The starting design was a 75-residue helical minibinder directed at a late competence development ComFB family protein from Gammaproteobacteria, possibly a single domain of it. It sat against a largely helical face of the target. All structures and outcomes here were computed, and no binding was measured.

Target sequence: MFQIKNFYEQLVQDYLWKRMEGEREEPWEGFFEDVACLALNRLPCRYVRHTVDLGAHLGDQDFADMESKVAEAVDKAIEQVRTHPRHRD

Starting binder sequence: HRPSRADILEELARRFSREARYLSDAELRRRVEEAQRRFGLTSREAFLLLEIARHFGDRSLRAAIRRIRRGLAAQ

This is the structural model for those sequences.
């Protein structure tokens, strides 16, 4: 048994938290999950055992570059979900 | 003597690790954002603090800080 994480999942969650602080409300239940799924499918995968290890090893510019890719993917996903909301089962 | 960025991160990591078991994720994130504004932390440094507080209890704090110092030195 092993545990691994996709580093981009954590970055997407962190960005969404910051992004939505000023917006206050989720349009419907599951909105953020739908956004995260679409964003992650546009991002590369970066699997690690511990997010702290990769975060500490990256330079600030490399981390900022990853954050820019996340911001672009999440912002596009937000627009897509808002204009074409998926039905919940 | 002025504390280094690594010294500042270590002190913050120690504080947040103690607090994390009593805080929700949203409360912890707000505290990290406040520290980021107060100390001028980069987004990477704020990310590291949040991850340490979430995933490393008091027993492993020293090892986590050593990883951060080692990673910062490799830049």
């Amino acid at each position: 048994m092993f545990q691994i994480k996709n580093f981009y999942e954590q970055l997407v969650q962190d960005y969404l938290w910051k992004r939505m602080e000023g917006e206050r409300e989720e349009p419907w239940e599951g909105f953020f999950e739908d956004v995260a799924c679409l964003a992650l499918n546009r991002l590369p995968c970066r699997y690690v055992r511990h997010t702290v290890d990769l975060g500490a090893h990256l330079g600030d510019q490399d981390f900022a570059d990853m954050e820019s890719k996340v911001a672009e993917a999440v912002d596009k996903a937000i627009e897509q979900v808002r204009t074409h909301p998926r039905h919940r089962d | 003597h002025r504390p280094s960025r690594a010294d500042i991160l270590e002190e913050l990591a120690r504080r947040f690790s103690r607090e994390a078991r009593y805080l929700s994720d949203a409360e912890l994130r707000r505290r990290v954002e406040e520290a980021q504004r107060r100390f001028g932390l980069t987004s990477r440094e704020a990310f590291l603090l949040l991850e340490i507080a979430r995933h490393f209890g008091d027993r492993s704090l020293r090892a986590a800080i050593r990883r951060i110092r080692r990673g910062l030195a490799a830049q």

The binder's third helix lay across the middle of the site. Its F47 rested among target F7, Q10, L11, T51 and F63, its L48 covered target V52, G55 and A56, and its R44 reached target D60. To one side, the second helix met target D14 and W17; to the other, R67 of the fourth helix paired with target D53. Each trial edited the incumbent, the best design up to that point, and was compared with it.

Trial 1 changed E to G at position 33, L to F at 48 and R to Q at 67. Should these edits be adopted, the model predicted, the target would be held more weakly. The variant could not be placed reliably, so its contacts were unknown. It gave up the side chain against target W17 and the charge paired with target D53, and put a ring where leucine had fitted; any of these could have mattered.

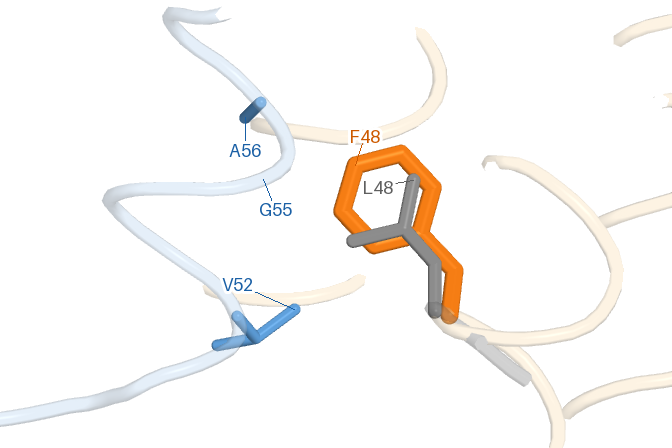
L to F at position 48 beside target V52, G55 and A56, with the old side chain gray, the new one orange and target residues blue. Throughout, dashed lines are the polar contacts of just the one model drawn; a bond that most other predictions lack is treated as absent in the text.

Trial 2 introduced R to F at position 29 and E to D at 33, giving a compromised predicted affinity. No dependable complex emerged. Both original residues had touched target W17 from the second helix. Phenylalanine could not keep the salt bridge to target D14, and the shorter aspartate may have fallen short of the tryptophan.

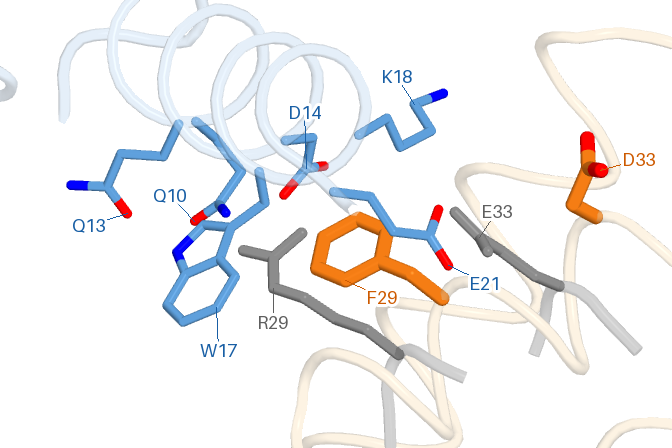
R to F at position 29 and E to D at 33, near target D14, W17, K18 and E21.

In trial 3, with L to E at position 48 and I to L at 52, predicted engagement waned sharply. The binding geometry was left uncertain. Both original side chains had met target V52, and burying a carboxylate on that nonpolar patch would plausibly be costly, although the edits were not separated.

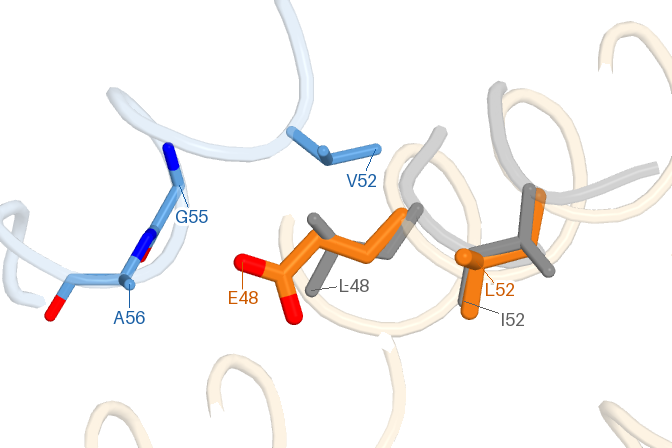
L to E at position 48 and I to L at 52, facing target V52, G55 and A56.

Trial 4, P to R at position 3 and G to R at 71, was classified by the model as roughly affinity-neutral. Position 3 stayed clear of the target. G71 had only grazed target A56, whereas arginine lay against target A56 and H57 and hydrogen-bonded to their backbone. Such contacts at the rim may scarcely repay the cost of immobilizing a flexible side chain. The starting design remained the incumbent.

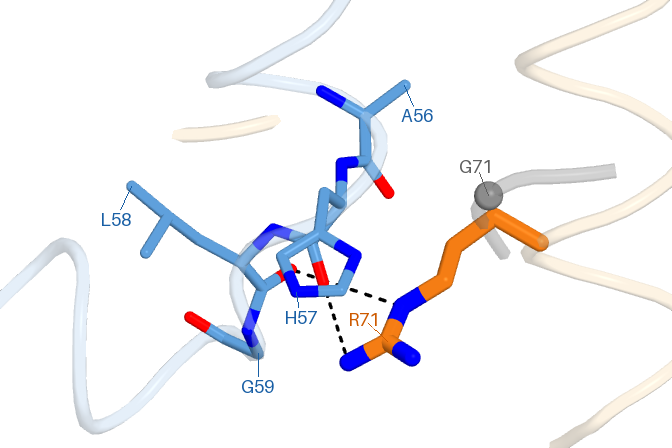
G to R at position 71, alongside target A56, H57, L58 and G59.

The predicted outcome of trial 5, R to M at position 29 and R to L at 67, was an improvement. M29 kept contact with target D14 and W17, and L67 touched target A56 as well as D53, though both salt bridges were gone. Elsewhere, binder S43 gained contact with target F63, while binder F56 left target V52. Nonpolar coverage may have been worth more than exposed ion pairs. Both edits were carried forward in the new incumbent.

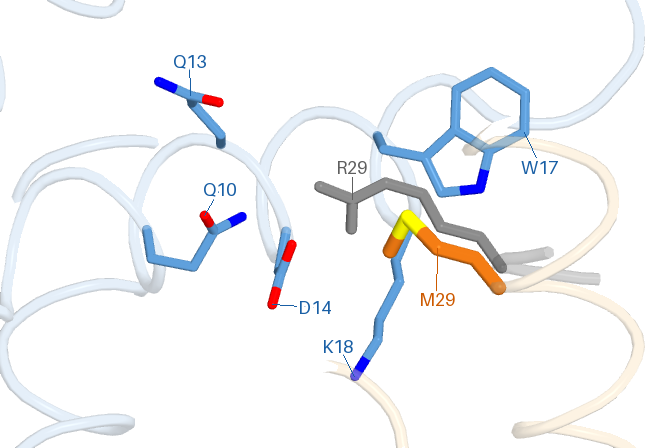
R to M at position 29, near target Q10, D14 and W17.

Trial 6 changed M to T at position 29 and Q to M at 75; with these adopted, the target was expected to be held far more weakly. The model found no trustworthy arrangement. Short, branched threonine may have failed to span target D14 and W17 as methionine had, and it is less suited to a helix. The terminal Q75 had only brushed target L58 to D60.

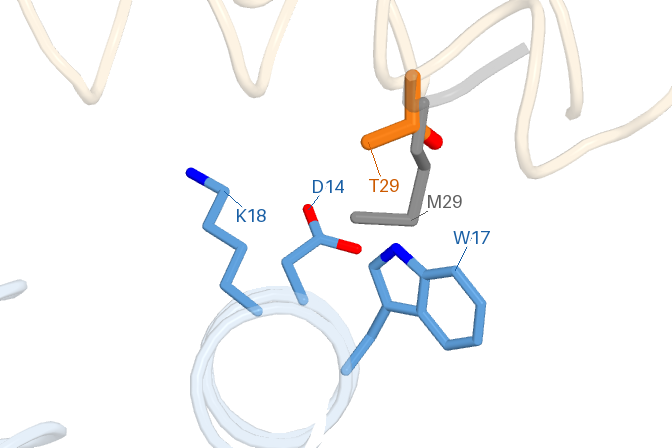
M to T at position 29, laid onto the incumbent's pose near target D14, W17 and K18.

Introduced in trial 7, R to H at position 44 and L to H at 67 severely compromised predicted affinity. H44 still hydrogen-bonded to the target G55 backbone and touched target L58 and F63, but the salt bridge to target D60 became a hydrogen bond. H67 lost target D53 and hardly reached A56. Binder T42 and S43 also let go of target D60 and F63, respectively. Histidine, shorter than arginine and mostly uncharged, seemed a poor substitute at 44, though the losses at 67 may have contributed.

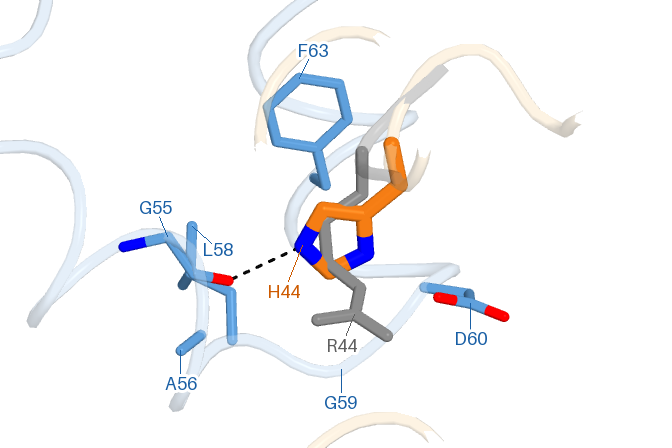
R to H at position 44, among target G55, L58, D60 and F63.

Predicted engagement fell in trial 8, which made M to R at position 29 and F to W at 47. R29 recovered its salt bridge to target D14. W47 retained target F7, L11 and F63, added T51 and hydrogen-bonded to D14, but both it and binder E51 lost target Q10. The larger ring may have disturbed a close fit despite its new polar contact.

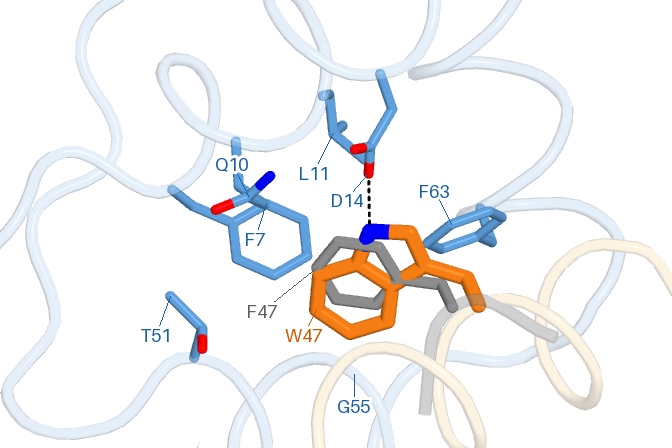
F to W at position 47, surrounded by target F7, Q10, L11, D14, T51 and F63.

The model classed trial 9, A to W at position 26 and L to F at 48, as strongly affinity-reducing. Each new ring met the same target residues as its predecessor: W17 for position 26, and V52, G55 and A56 for 48. However, binder R44 lost target L58 and binder I52 lost target V52, while binder F47 and L67 picked up target T51 and V52, respectively. Extra bulk may have shifted the helices, consistent with trial 1, which also contained F48.

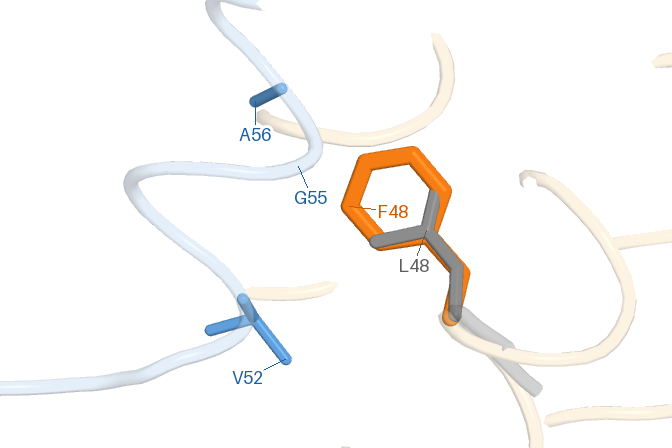
L to F at position 48, against target V52, G55 and A56.

For trial 10, A to V at position 6, A to G at 26 and A to S at 64, the computed outcome was essentially no change. Positions 6 and 64 lay off the interface. Glycine at 26 nearly abolished the contact with target W17, suggesting that the alanine methyl contributed little, while binder R44 gained a hydrogen bond to the target L58 backbone. The incumbent was kept.

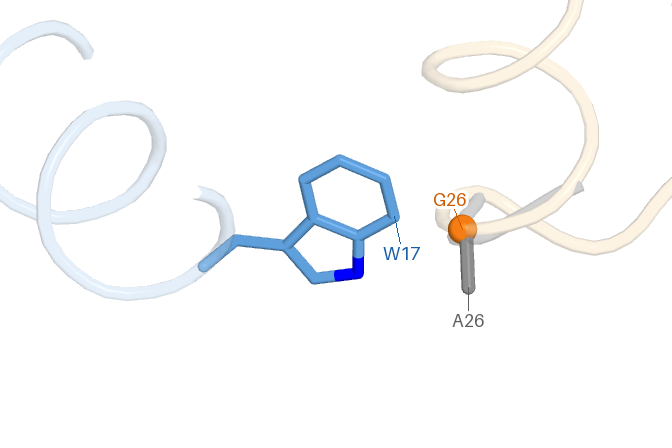
A to G at position 26, opposite target W17.

Trial 11 made R to F at position 44 and L to E at 67, and the target was predicted to be held much less tightly. No credible pose was obtained. Phenylalanine could supply neither the charge for target D60 nor the hydrogen bond to target G55, and glutamate at 67 would have brought like charge toward target D53.

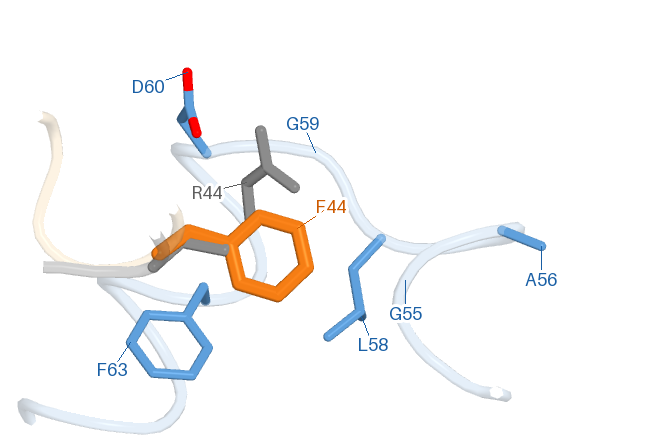
R to F at position 44, near target G55, L58, D60 and F63.

Trial 12 brought in A to N at position 26, R to L at 30 and R to K at 44, leaving predicted affinity badly compromised. The complex could not be modelled with confidence. Lysine kept the charge at 44 but lacked the broad guanidinium group that can bond to several acceptors at once. The other edits both altered residues facing target W17, so the cause remained ambiguous.

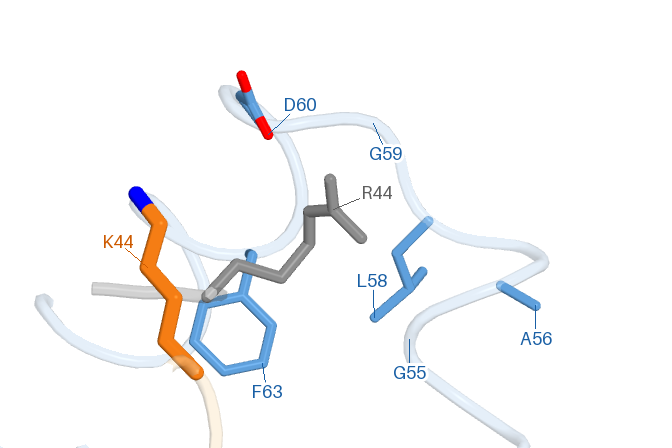
R to K at position 44, near target G55, L58, D60 and F63.

With A to I at position 26, H to Y at 55 and R to Q at 59, predicted engagement dropped steeply in trial 13. The variant's placement was unreliable. Isoleucine may have crowded target W17, and glutamine removed the salt bridge that binder R59 had formed with target D53 in the incumbent. Binder H55 had made only glancing contact with target K5 and T51.

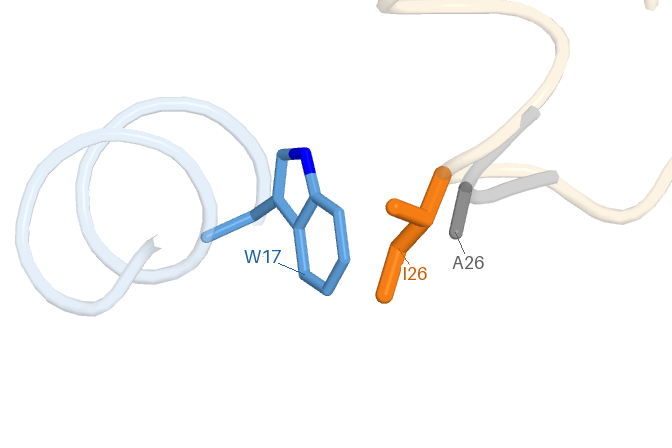
A to I at position 26, laid onto the incumbent's pose beside target W17.

Trial 14, S to R at position 17 and M to R at 29, was predicted to be approximately affinity-neutral. Binder position 17 was away from the interface. R29 still touched target W17 and again paired with target D14; binder E33 replaced A26 as a contact for that tryptophan, and binder D58 and Q75 bonded to target K5 and D60, respectively. Either long side chain thus appeared acceptable at 29, which pointed indirectly to L67 for the gain in trial 5 and W47 for the loss in trial 8. The incumbent stood.

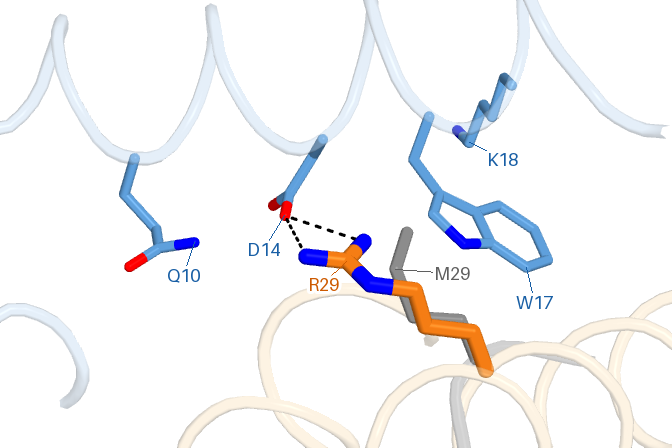
M to R at position 29, near target Q10, D14, W17 and K18.

The modelled outcome of trial 15, A to G at position 26, F to P at 56 and I to M at 68, was a large improvement. The edited residues' contacts did not explain it: G26 withdrew to the margin of target W17, P56 had no steady partner, and M68 skimmed target A56 as isoleucine had. Binder R44, however, gained hydrogen bonds to the backbone of target A56 and L58 and contact with G59, while binder T42 and S43 released target D60 and F63. The binder may have settled differently, perhaps through proline stiffening its loop, but no edit was isolated. All three were carried into the new incumbent.

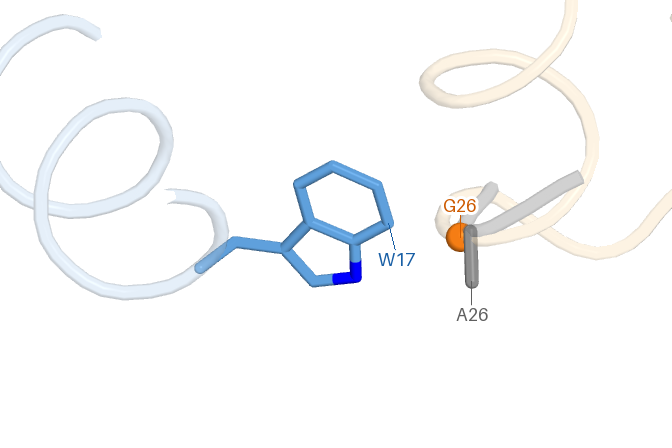
A to G at position 26, next to target W17.

Were the trial 16 edits adopted, L to F at position 50 and E to K at 51, a far weaker hold on the target was expected. No convincing complex was produced. Binder E51 had touched target Q10 and hydrogen-bonded to target T51, despite the like charge of target D14 nearby. Lysine removed that repulsion but could not accept a hydrogen bond, and phenylalanine added bulk where leucine had just reached target D14.

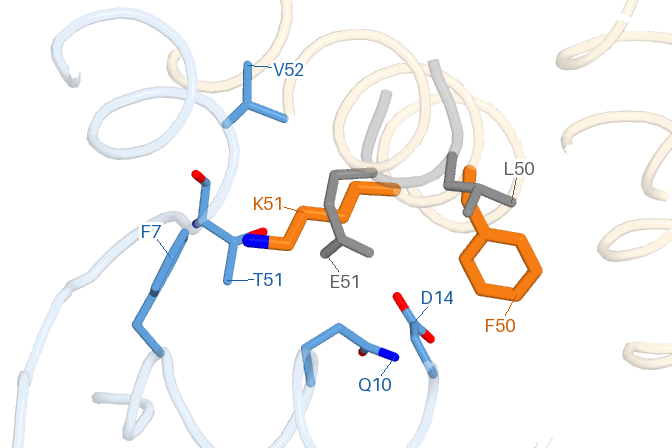
E to K at position 51 and L to F at 50, laid onto the incumbent's pose near target Q10, D14, T51 and V52.

Trial 17 introduced G to S at position 26, R to Y at 44 and R to Y at 54, greatly compromising predicted affinity. The pose was unresolved. The tyrosines removed the charges that had paired with target D60 and D14, and a hydroxyl was unlikely to reproduce the backbone bonding of R44. The serine sat at the edge of target W17.

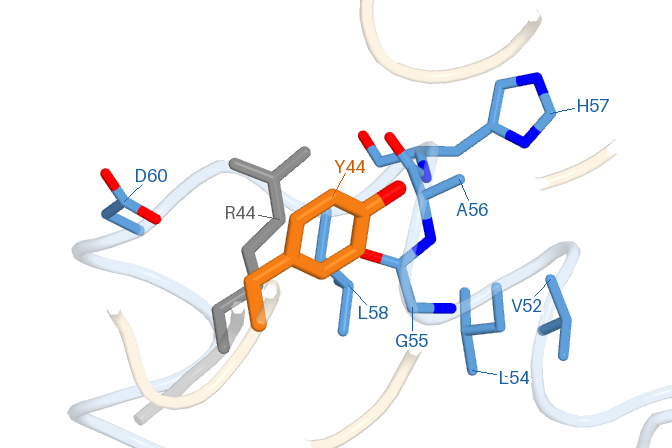
R to Y at position 44, laid onto the incumbent's pose near target G55, A56, L58 and D60.

In trial 18, R to Y at position 44 and E to T at 51, predicted engagement declined steeply, and the model offered no firm placement. Threonine was probably too short to reach target Q10 and T51 as glutamate had. Every replacement of R44 had accompanied a large predicted loss, though always alongside other edits.

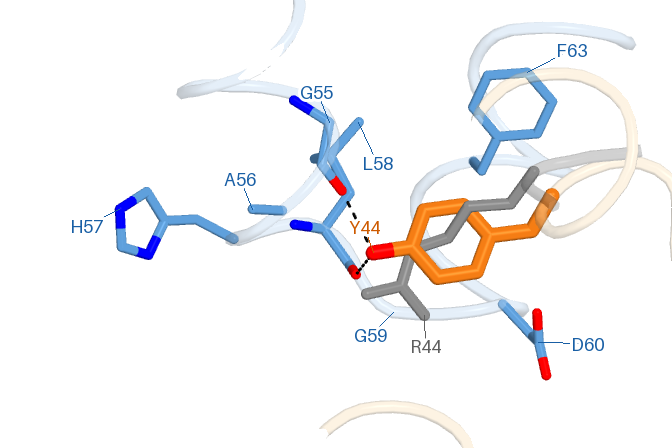
R to Y at position 44, among target G55, A56, L58, G59, D60 and F63.

Trial 19, F to M at position 47, L to W at 48 and Q to E at 75, was computed to be strongly affinity-reducing. No reliable geometry resulted. Methionine removed the ring seated among target F7, L11 and F63, tryptophan probably overfilled the space over target G55, and glutamate put negative charge near target D60.

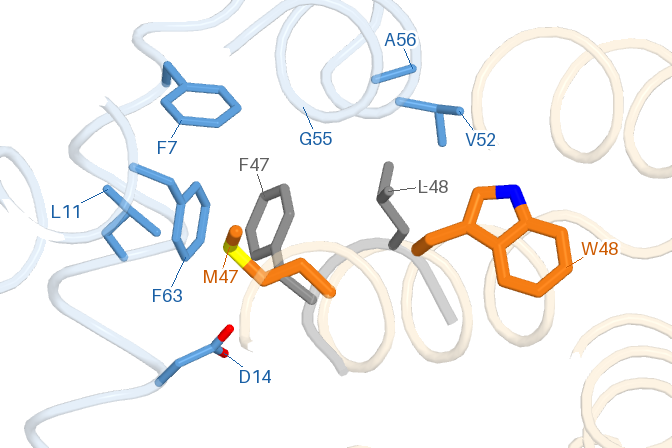
F to M at position 47 and L to W at 48, laid onto the incumbent's pose near target F7, L11, V52, G55, A56 and F63.

The best design overall was that of trial 15, carrying G26, M29, P56, L67 and M68. Its interface was modelled with confidence, and its predicted binding was far better than that of the starting design.

Final binder sequence: HRPSRADILEELARRFSREARYLSDGELMRRVEEAQRRFGLTSREAFLLLEIARHPGDRSLRAAIRLMRRGLAAQ

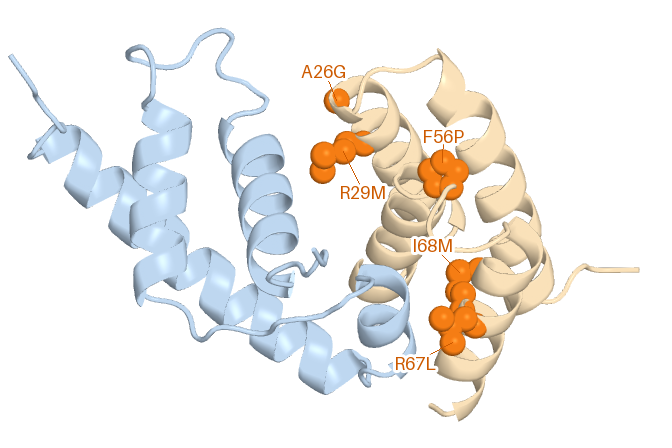
The whole final complex, with the target pale blue, the binder pale orange and side chains that differ from the start as orange spheres.

Bearing in mind that edits always came in groups, the predictions favored a close-fitting core on the binder's third helix. Arginine at 44 paired with target D60 and bonded to the backbone of target G55, A56 and L58. Phenylalanine at 47 sat among target F7, Q10, L11 and F63, leucine at 48 and isoleucine at 52 covered the patch around target V52, and glutamate at 51 hydrogen-bonded to target T51.

Around this core, they favored a long side chain at 29, methionine or arginine, against target D14 and W17; glycine or alanine at 26; and leucine at 67 near target V52 and D53. The best design also kept binder R30 against target W17, and salt bridges from binder R54, D58 and R59 to target D14, K5 and D53, respectively. Binder P56 and M68 came with the largest predicted gain, although neither bound the target appreciably in the model.

The predictions argued against replacing R44, even with lysine, against larger rings at 47 or 48, against acids at 48 or 67, and against bulk at 26. Extra contacts at the rim, such as those of arginine at 71, brought no evident predicted benefit.